The target is a JAB domain-containing protein from an unclassified Polaromonas, and the sequence used here may be a single domain of it. The binding site combines an arginine-rich helical stretch with a nearby strand and a largely hydrophobic loop.

Target sequence: MRTVAPVLDLWLSVDALATIEAASADKYPLETGGILVGYRSGVSQIIESAIGPGPNAVHDRYSFHSDHEWQCDQLDELFLQSKGRQVYLGEWHTHPEGNFRMSTVDRLTLARICRTKRSSAPNAFMVIGAGRPGAWLWMAHHFDTQPLFGVFSKLHSVKMKPFR

Starting design, a 90-residue minibinder with three helices: DDFEDVMDEAVDMIIFLDFNKDGLEKMKKLTPKQKKKLKKILKQLKKLFDELDEMVKKGDFKNSEEQEKAKKKFLKLKKEFKKLLKELKQ

Co-folded model of the target and the binder:
């Protein structure tokens, strides 16, 4: 019996990309982030919308703390407006002038998401943007749900495919 | 650094066990004692995960004394889990 197949096919709308790049430029060189929203279709996850950090987020050079209540409200509104079609898929944040590798803290965050949202977001991922305004490189990360016997789950990275 | 490498492995182990816990608990090769031991290891790893989250929230993630405590807890649990796996290969 198989659980959830690895995410091999991750799509990002140009509107969502524009949203995260604008939010990233606004806070550069401080970190920012948010939530990615859309739907699942077979092995594909389709990111249609991005939610930003929120008005009460705290931004630092190497961390940020989101406005969680605001983000939940935005997610609820998208869910209601789409009549349940758009759901939580994952999270995004930036490493200004850094790289797109997951720190241990990032890894802990994604693991907590996977543990707490296992049924509602069965293959949650984390998107990290590295660089600067006009030159962001975005990489998605997720835990392998089908690891080799005797080897713990490994973090896998995948590039997103843009769409209109 | 050494602490982050060890904790990366701890996170990977917690996720591995969480994804596979139902399959592991249903294995016919496990005795009742081994099933109890597996459940205890999983519970203690989840507790360690919560402690790591708290360290991050409190700004203690760089505290060397707390780092050493977390490393020792994980390495003990890793050793217990490897021992259980070795028994299953028999």
């Amino acid at each position: 019996m198989r659980t959830v197949a690895p995410v091999l096919d991750l799509w990002l709308s140009v509107d969502a990309l524009a949203t995260i790049e604008a939010a990233s430029a606004d806070k550069y060189p401080l970190e920012t982030g948010g939530i990615l929203v859309g739907y699942r279709s077979g092995v594909s996850q389709i990111i249609e919308s991005a939610i930003g950090p929120g008005p009460n987020a705290v931004h630092d050079r190497y961390s940020f703390h989101s406005d969680h209540e605001w983000q939940c409200d935005q997610l609820d509104e998208l869910f209601l407006q789409s009549k349940g079609r758009q759901v939580y898929l994952g999270e995004w944040h930036t490493h200004p002038e850094g790289n797109f590798r997951m720190s241990t803290v990032d890894r802990l965050t994604l693991a907590r998401i996977c543990r707490t949202k296992r049924s509602s977001a069965p293959n949650a991922f984390m998107v990290i943007g590295a660089g600067r305004p006009g030159a962001w490189l975005w990489m998605a990360h997720h835990f392998d749900t089908q690891p080799l016997f005797g080897v713990f789950s490994k973090l896998h990275s995948v590039k997103m495919k843009p769409f209109r | 650094d050494d602490f982050e490498d060890v904790m990366d492995e701890a996170v990977d182990m917690i996720i591995f066990l969480d994804f596979n816990k139902d399959g592991l608990e249903k294995m016919k090769k496990l005795t009742p004692k081994q099933k109890k031991k597996l459940k205890k290891i999983l519970k203690q790893l989840k507790k360690l995960f919560d402690e790591l989250d708290e360290m991050v929230k409190k700004g203690d993630f760089k505290n060397s004394e707390e780092q050493e405590k977390a490393k020792k807890k994980f390495l003990k649990l890793k050793k217990e889990f490897k021992k259980l796996l070795k028994e299953l290969k028999q």

Below, residues numbered above 100 belong to the target and the rest to the binder. The site's helical part runs from T104 to R118, the strand contributes F143, and the loop spans T145 to K154. At the start, the binder's first helix reaches across all three, its second lies against the helical part, and its third meets the loop.

Every structure and every effect on binding described here is a computer prediction, not a measurement.

## Trial 1: K46D

K46, in the binder's second helix, only grazes the target's R115. With K46D, the design is predicted to bind better.

D46 forms a salt bridge with R115, and the binder's I14 and D18 also settle against that arginine, D18 through a salt bridge of its own. Replacing a positive charge with a negative one probably turns an unfavorable neighbor into a partner. K46D is carried forward.

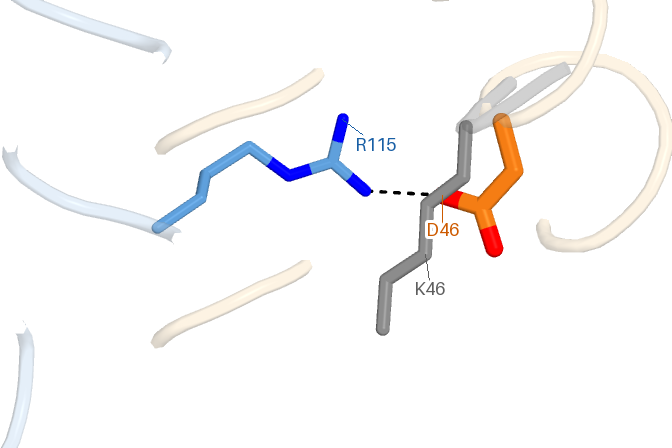
K46D beside the target's R115, with the old side chain in gray, the new one in orange and target residues in blue. Only one of the repeated predictions is pictured each time, with dashes for its possible hydrogen bonds; a bond that most other predictions lack is treated as absent in the text.

## Trial 2: I14Y

I14, in the first helix, now rests against R115. The I14Y variant is predicted to bind much worse than the best design so far.

Y14 keeps that contact and adds a hydrogen bond to R115. Elsewhere, however, I15 loses R115, F49 loses A111, and E4 no longer lies against T104. The bulky ring may disturb the surrounding fit by more than a hydrogen bond can repay. I14 stays.

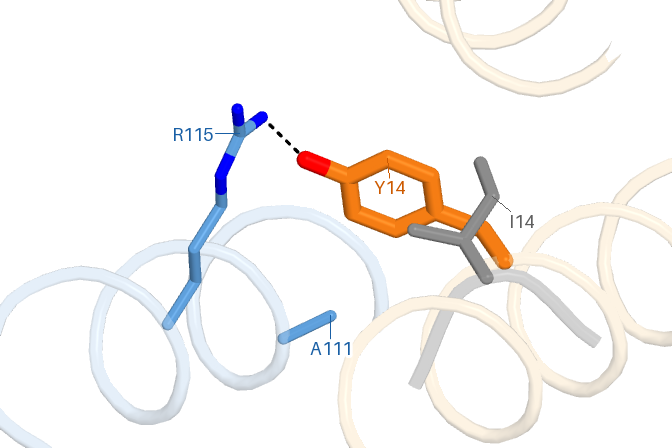
I14Y with the target's A111 and R115.

## Trial 3: D18V and K89R

D18, in the first helix, makes a salt bridge with R115 and a backbone hydrogen bond to R118. K89, in the third, has no consistent target contact. Together, D18V and K89R give far worse predicted binding, and neither is kept.

V18 preserves the backbone bond and still touches R115, but cannot pair with its charge. The binder's D50 picks up a salt bridge to R115, while I14 and I15 lose contact with it. R89 remains unengaged. Losing the acid at position 18 is the likelier cause, although the pair does not isolate it.

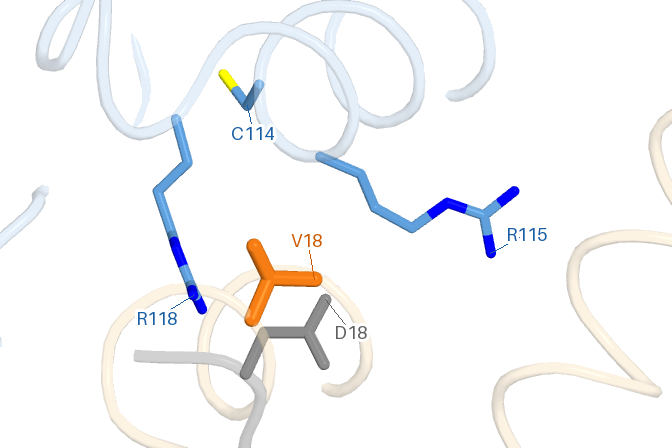
D18V with the target's C114, R115 and R118.

## Trial 4: F49I

F49 projects from the second helix onto L108, A111, R112 and R115. Predicted binding is far worse with F49I.

The variant cannot be placed on the target with confidence, so it has no reliable contacts to read. A flat phenyl ring can cover both small hydrophobic residues and the nonpolar stems of arginines, and the shorter, branched isoleucine probably cannot span this patch. F49 is retained.

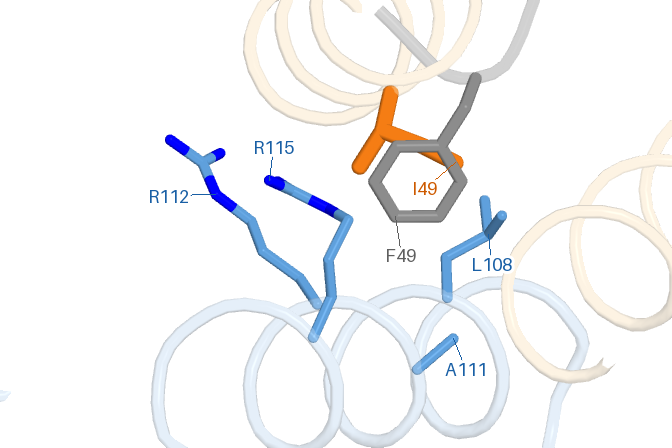
F49I with the target's L108, A111, R112 and R115.

## Trial 5: M13L

M13, in the first helix, leans on F152 in the target's loop. M13L is predicted to bind about as well as the best design so far.

L13 touches the same ring, suggesting that either hydrophobic side chain can serve here. The mutation is not adopted.

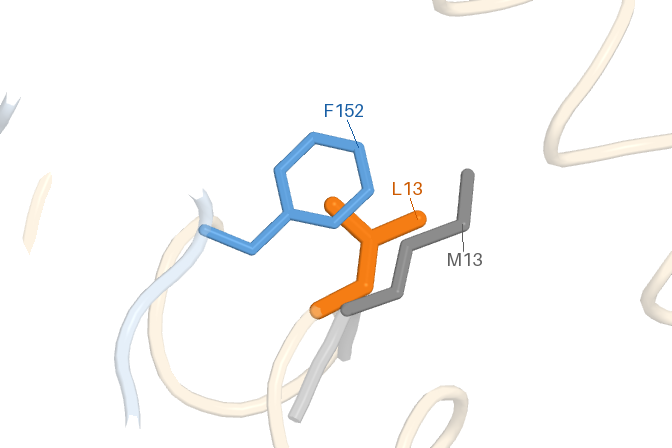
M13L next to the target's F152.

## Trial 6: D12Q and D18T

This trial changes two acids in the first helix. D12 forms a salt bridge with R107 and touches S153, while D18 pairs with R115 and bonds to R118 through a backbone hydrogen bond. With D12Q and D18T, the design is predicted to bind much worse.

No dependable binding arrangement emerges. Both replacements are neutral, so the loss of charge pairing with the arginines is a plausible reason, though the share of each is unknown. Both aspartates stay.

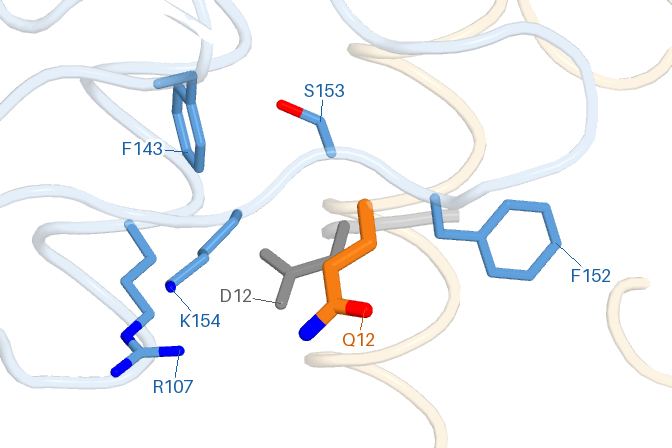
D12Q with the target's R107, F143, F152, S153 and K154.

## Trial 7: E4D

Near the start of the first helix, E4 lies against T104 and shares a backbone hydrogen bond with it. E4D leaves predicted binding essentially unchanged.

The shorter D4 gives up the packing but keeps the hydrogen bond, so the extra length of glutamate seems to add little. The design keeps E4.

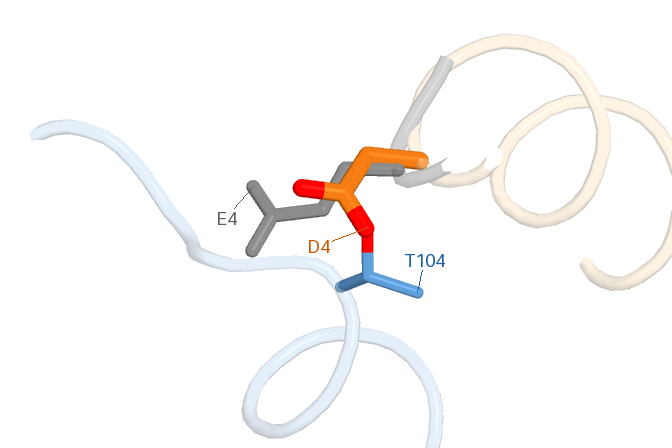
E4D beside the target's T104.

## Trial 8: F19D and N20V

Further along the first helix, F19 touches T145 and N20 just brushes P147. The combination of F19D and N20V is predicted to bind neither better nor worse.

D19 gains a salt bridge with R118, and V20 makes no lasting contact. Meanwhile I15 loses its contact with R115, and D53 its packing against R112. Gains and losses may cancel, but the ring at position 19 appears dispensable. Neither mutation is carried forward.

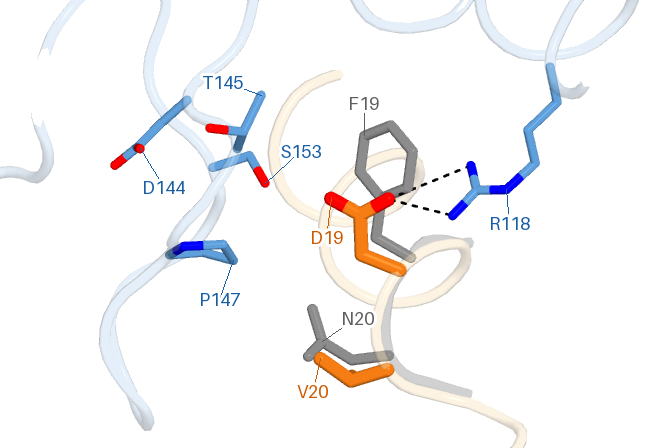
F19D and N20V with the target's R118, D144, T145, P147 and S153.

## Trial 9: L24M

L24, in the first helix, makes only glancing contact with F149. L24M is predicted to make binding far worse.

The variant's position on the target is uncertain, and so slight an original contact does not explain the result. Leucine may help hold the binder's own helices together, but that is a guess. L24 stays.

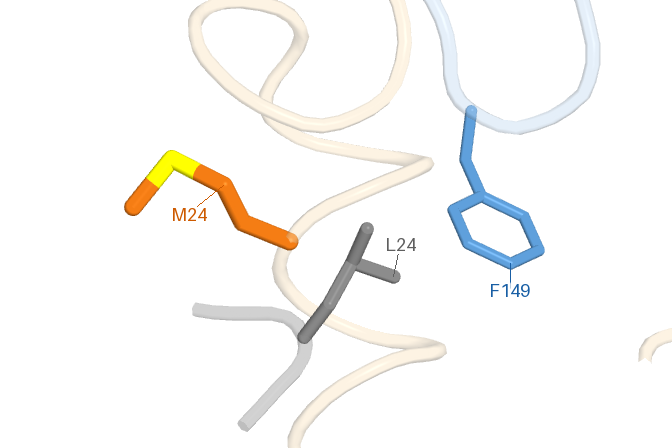
L24M near the target's F149, with the variant laid onto the earlier design's pose.

## Trial 10: F16Y and N20D

F16, in the first helix, nestles against P147, F152 and S153, with a backbone hydrogen bond to S153. N20 lies at the fringe of P147. Combining F16Y with N20D produces a design predicted to bind much worse, and both are dropped.

The prediction does not settle on a trustworthy complex. A hydroxyl and a charge may both be poorly suited to this hydrophobic loop, and either mutation could be responsible.

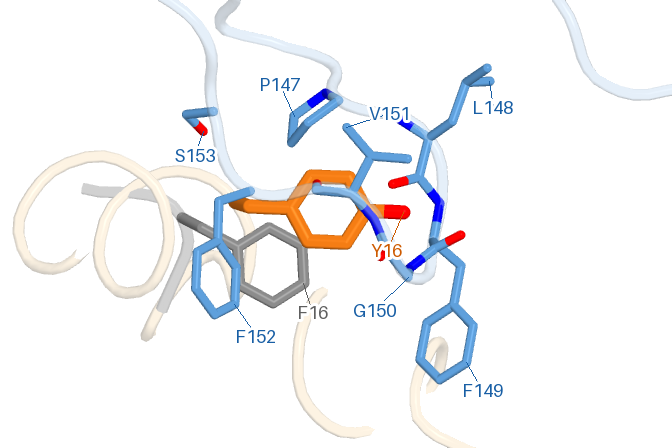
F16Y against the target's loop from P147 to S153, with the variant laid onto the earlier design's pose.

## Trial 11: I15V and K43D

I15, in the first helix, contacts A111, R115, F143 and S153. K43, in the second, has no regular partner on the target. The design with I15V and K43D is predicted to bind better.

V15 keeps A111, F143 and S153 but lets go of R115, as I14 does too. D12 gains a backbone-to-backbone hydrogen bond with S153. The smaller valine may let the helix sit closer to the loop. D43 makes no steady contact, yet could make the binder's charge more favorable for an arginine-rich site. The credit cannot be divided, and both mutations join the best design so far.

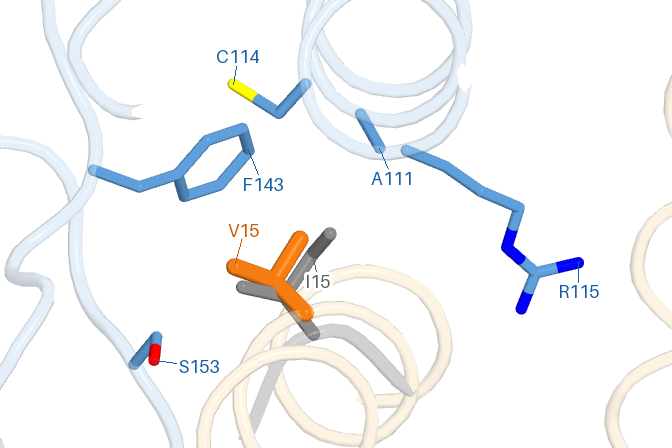
I15V with the target's A111, C114, R115, F143 and S153.

## Trial 12: D46E and F49Y

In the second helix, D46 pairs with R115 and F49 covers L108, A111, R112 and R115. Predicted binding becomes far worse with D46E and F49Y.

E46 keeps the salt bridge. Y49 hydrogen-bonds to the backbone of R112, but of the original packing only that with L108 remains, and D12 loses its backbone bond to S153. The hydroxyl may pull the ring out of place, though the longer acid could also contribute. Neither is kept.

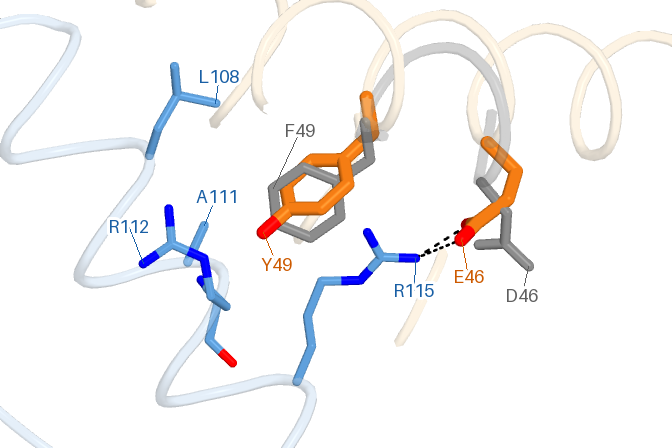
F49Y and D46E with the target's L108, A111, R112 and R115.

## Trial 13: I14V and L52F

I14 now only skims R115, and L52, in the second helix, sits against L108. I14V with L52F is predicted to bind much worse than the best design so far.

V14 touches R115 and F52 still meets L108, but E4 loses its hold on T104 and the D12 backbone bond to S153 disappears. The larger residue at position 52 might shift the binder, or valine might alter its internal packing. Both mutations are set aside.

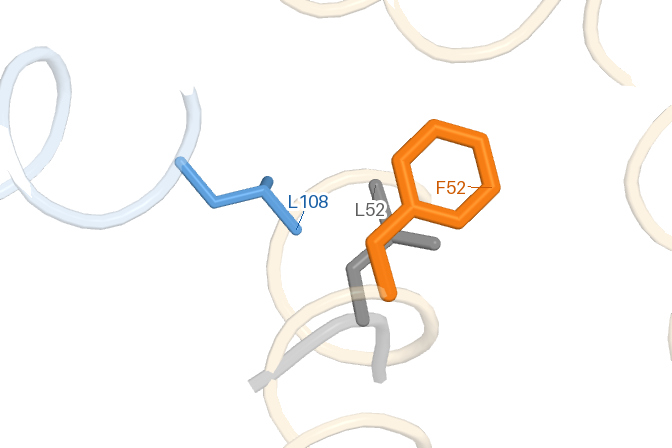
L52F beside the target's L108.

## Trial 14: K21N and F49Y

K21, in the first helix, holds a positive charge close to R118, while F49 occupies its patch between L108 and R115. With K21N and F49Y, binding is predicted to be far worse.

N21 removes the like-charge pairing and makes no steady contact. Y49 hydrogen-bonds to the backbones of L108 and R112 and touches L108, R112 and R115, but not A111. Tyrosine is never tested alone here, yet both variants containing it lose A111 and fare poorly, which points to a preference for the plain phenyl ring. K21 and F49 stay.

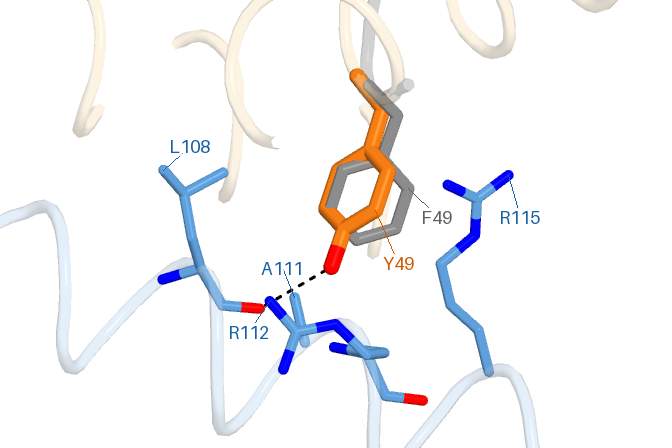
F49Y with the target's L108, A111, R112 and R115.

## Trial 15: F19N and L42A

F19 now lies against P122 and T145. L42, in the second helix, has no sustained contact with the target. Predicted binding is better with F19N and L42A.

N19 only brushes T145, A42 remains out of contact, and K21 is no longer close to R118. Relief of that repulsion may help, though the contacts do not clearly explain the gain or assign it to either mutation. As in trial 8, position 19 seems not to need a ring. Both mutations are carried forward.

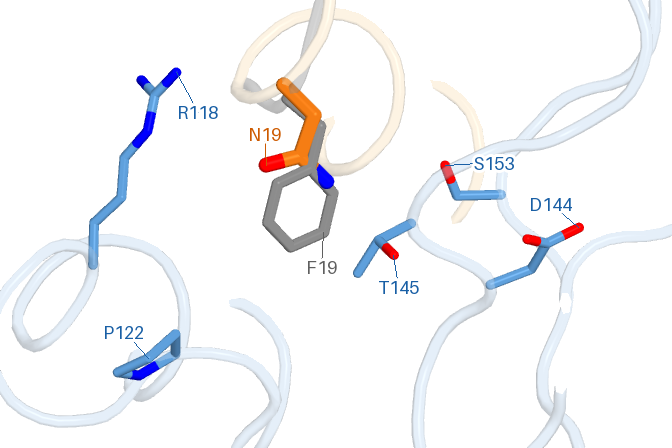
F19N with the target's R118, P122, D144, T145 and S153.

## Trial 16: L85F

L85, in the third helix, rests on F149. L85F makes no real difference to predicted binding.

F85 reaches G150 as well as F149, but the binder's K82 loses its hydrogen bond to the G150 backbone. The exchange may be roughly even, and L85 is retained.

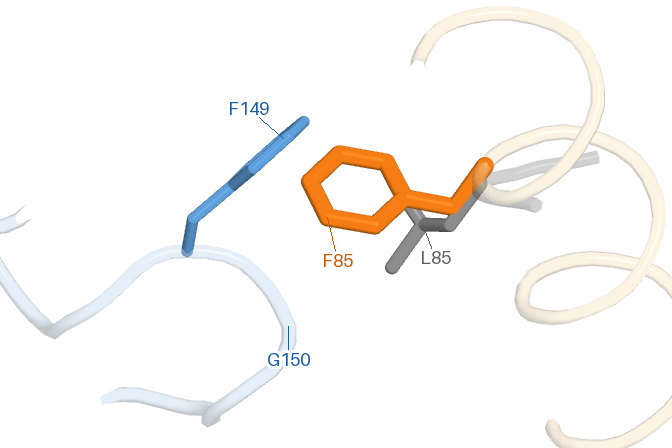
L85F with the target's F149 and G150.

## Trial 17: L24A and F74M

L24 lightly touches F149, and F74, in the third helix, is in similarly faint contact with F152. The variant with L24A and F74M is predicted to bind much worse.

It has no reliable placement on the target, and these marginal contacts do not account for that. Together with trial 9, the result suggests that leucine at position 24 matters to the binder's own shape, although F74M may contribute. Neither mutation is kept.

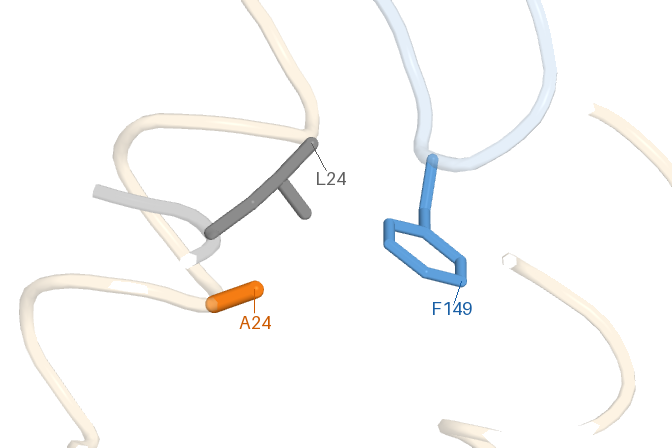
L24A near the target's F149, with the variant laid onto the earlier design's pose.

## The final design

The best design overall comes from trial 15 and carries I15V, F19N, L42A, K43D and K46D. It is predicted to bind far better than the starting design, with a confidently modelled interface.

Final sequence: DDFEDVMDEAVDMIVFLDNNKDGLEKMKKLTPKQKKKLKKIADQLDKLFDELDEMVKKGDFKNSEEQEKAKKKFLKLKKEFKKLLKELKQ

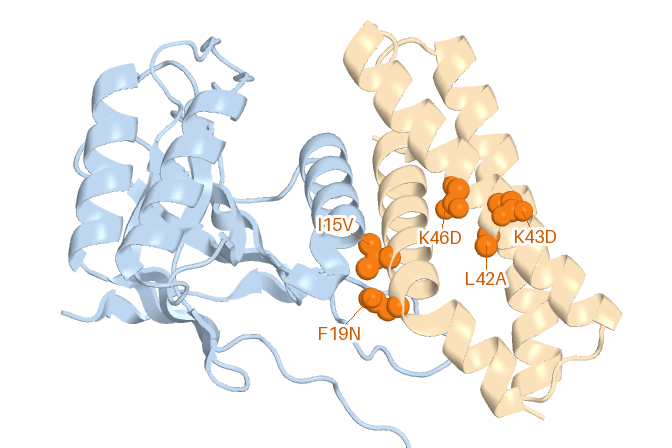
The whole final complex, with the target in pale blue, the binder in pale orange and the side chains that differ from the start as orange spheres.

## What this target wants

The predictions favor acidic side chains facing the target's arginines: D8 and D12 at R107, D50 and D53 at R112, and D18 and D46 at R115. K46D is the only gain traced to a single mutation, and both variants that neutralize D18 fare much worse, each alongside another change.

Between these charges, the predictions favor closely fitted hydrophobic residues. Position 49 does best as phenylalanine, spanning L108, A111, R112 and R115, and a compact valine at 15 suits A111 and F143. V11, L52, V56 and F61 complete the cover of the helical part. On the loop, F16 meets P147 and F152, and backbone hydrogen bonds tie D12 and F16 to S153. There is latitude for methionine or leucine at 13, leucine or phenylalanine at 85, either acid at 4, and a small polar residue at 19.

The computed results argue against lysine at 46, tyrosine at 14, isoleucine at 49 and replacing L24. Tyrosine at 16 or 49 and phenylalanine at 52 also look unfavorable, though they appear only in paired mutations. An added hydrogen bond does not seem to compensate for disturbing the surrounding fit.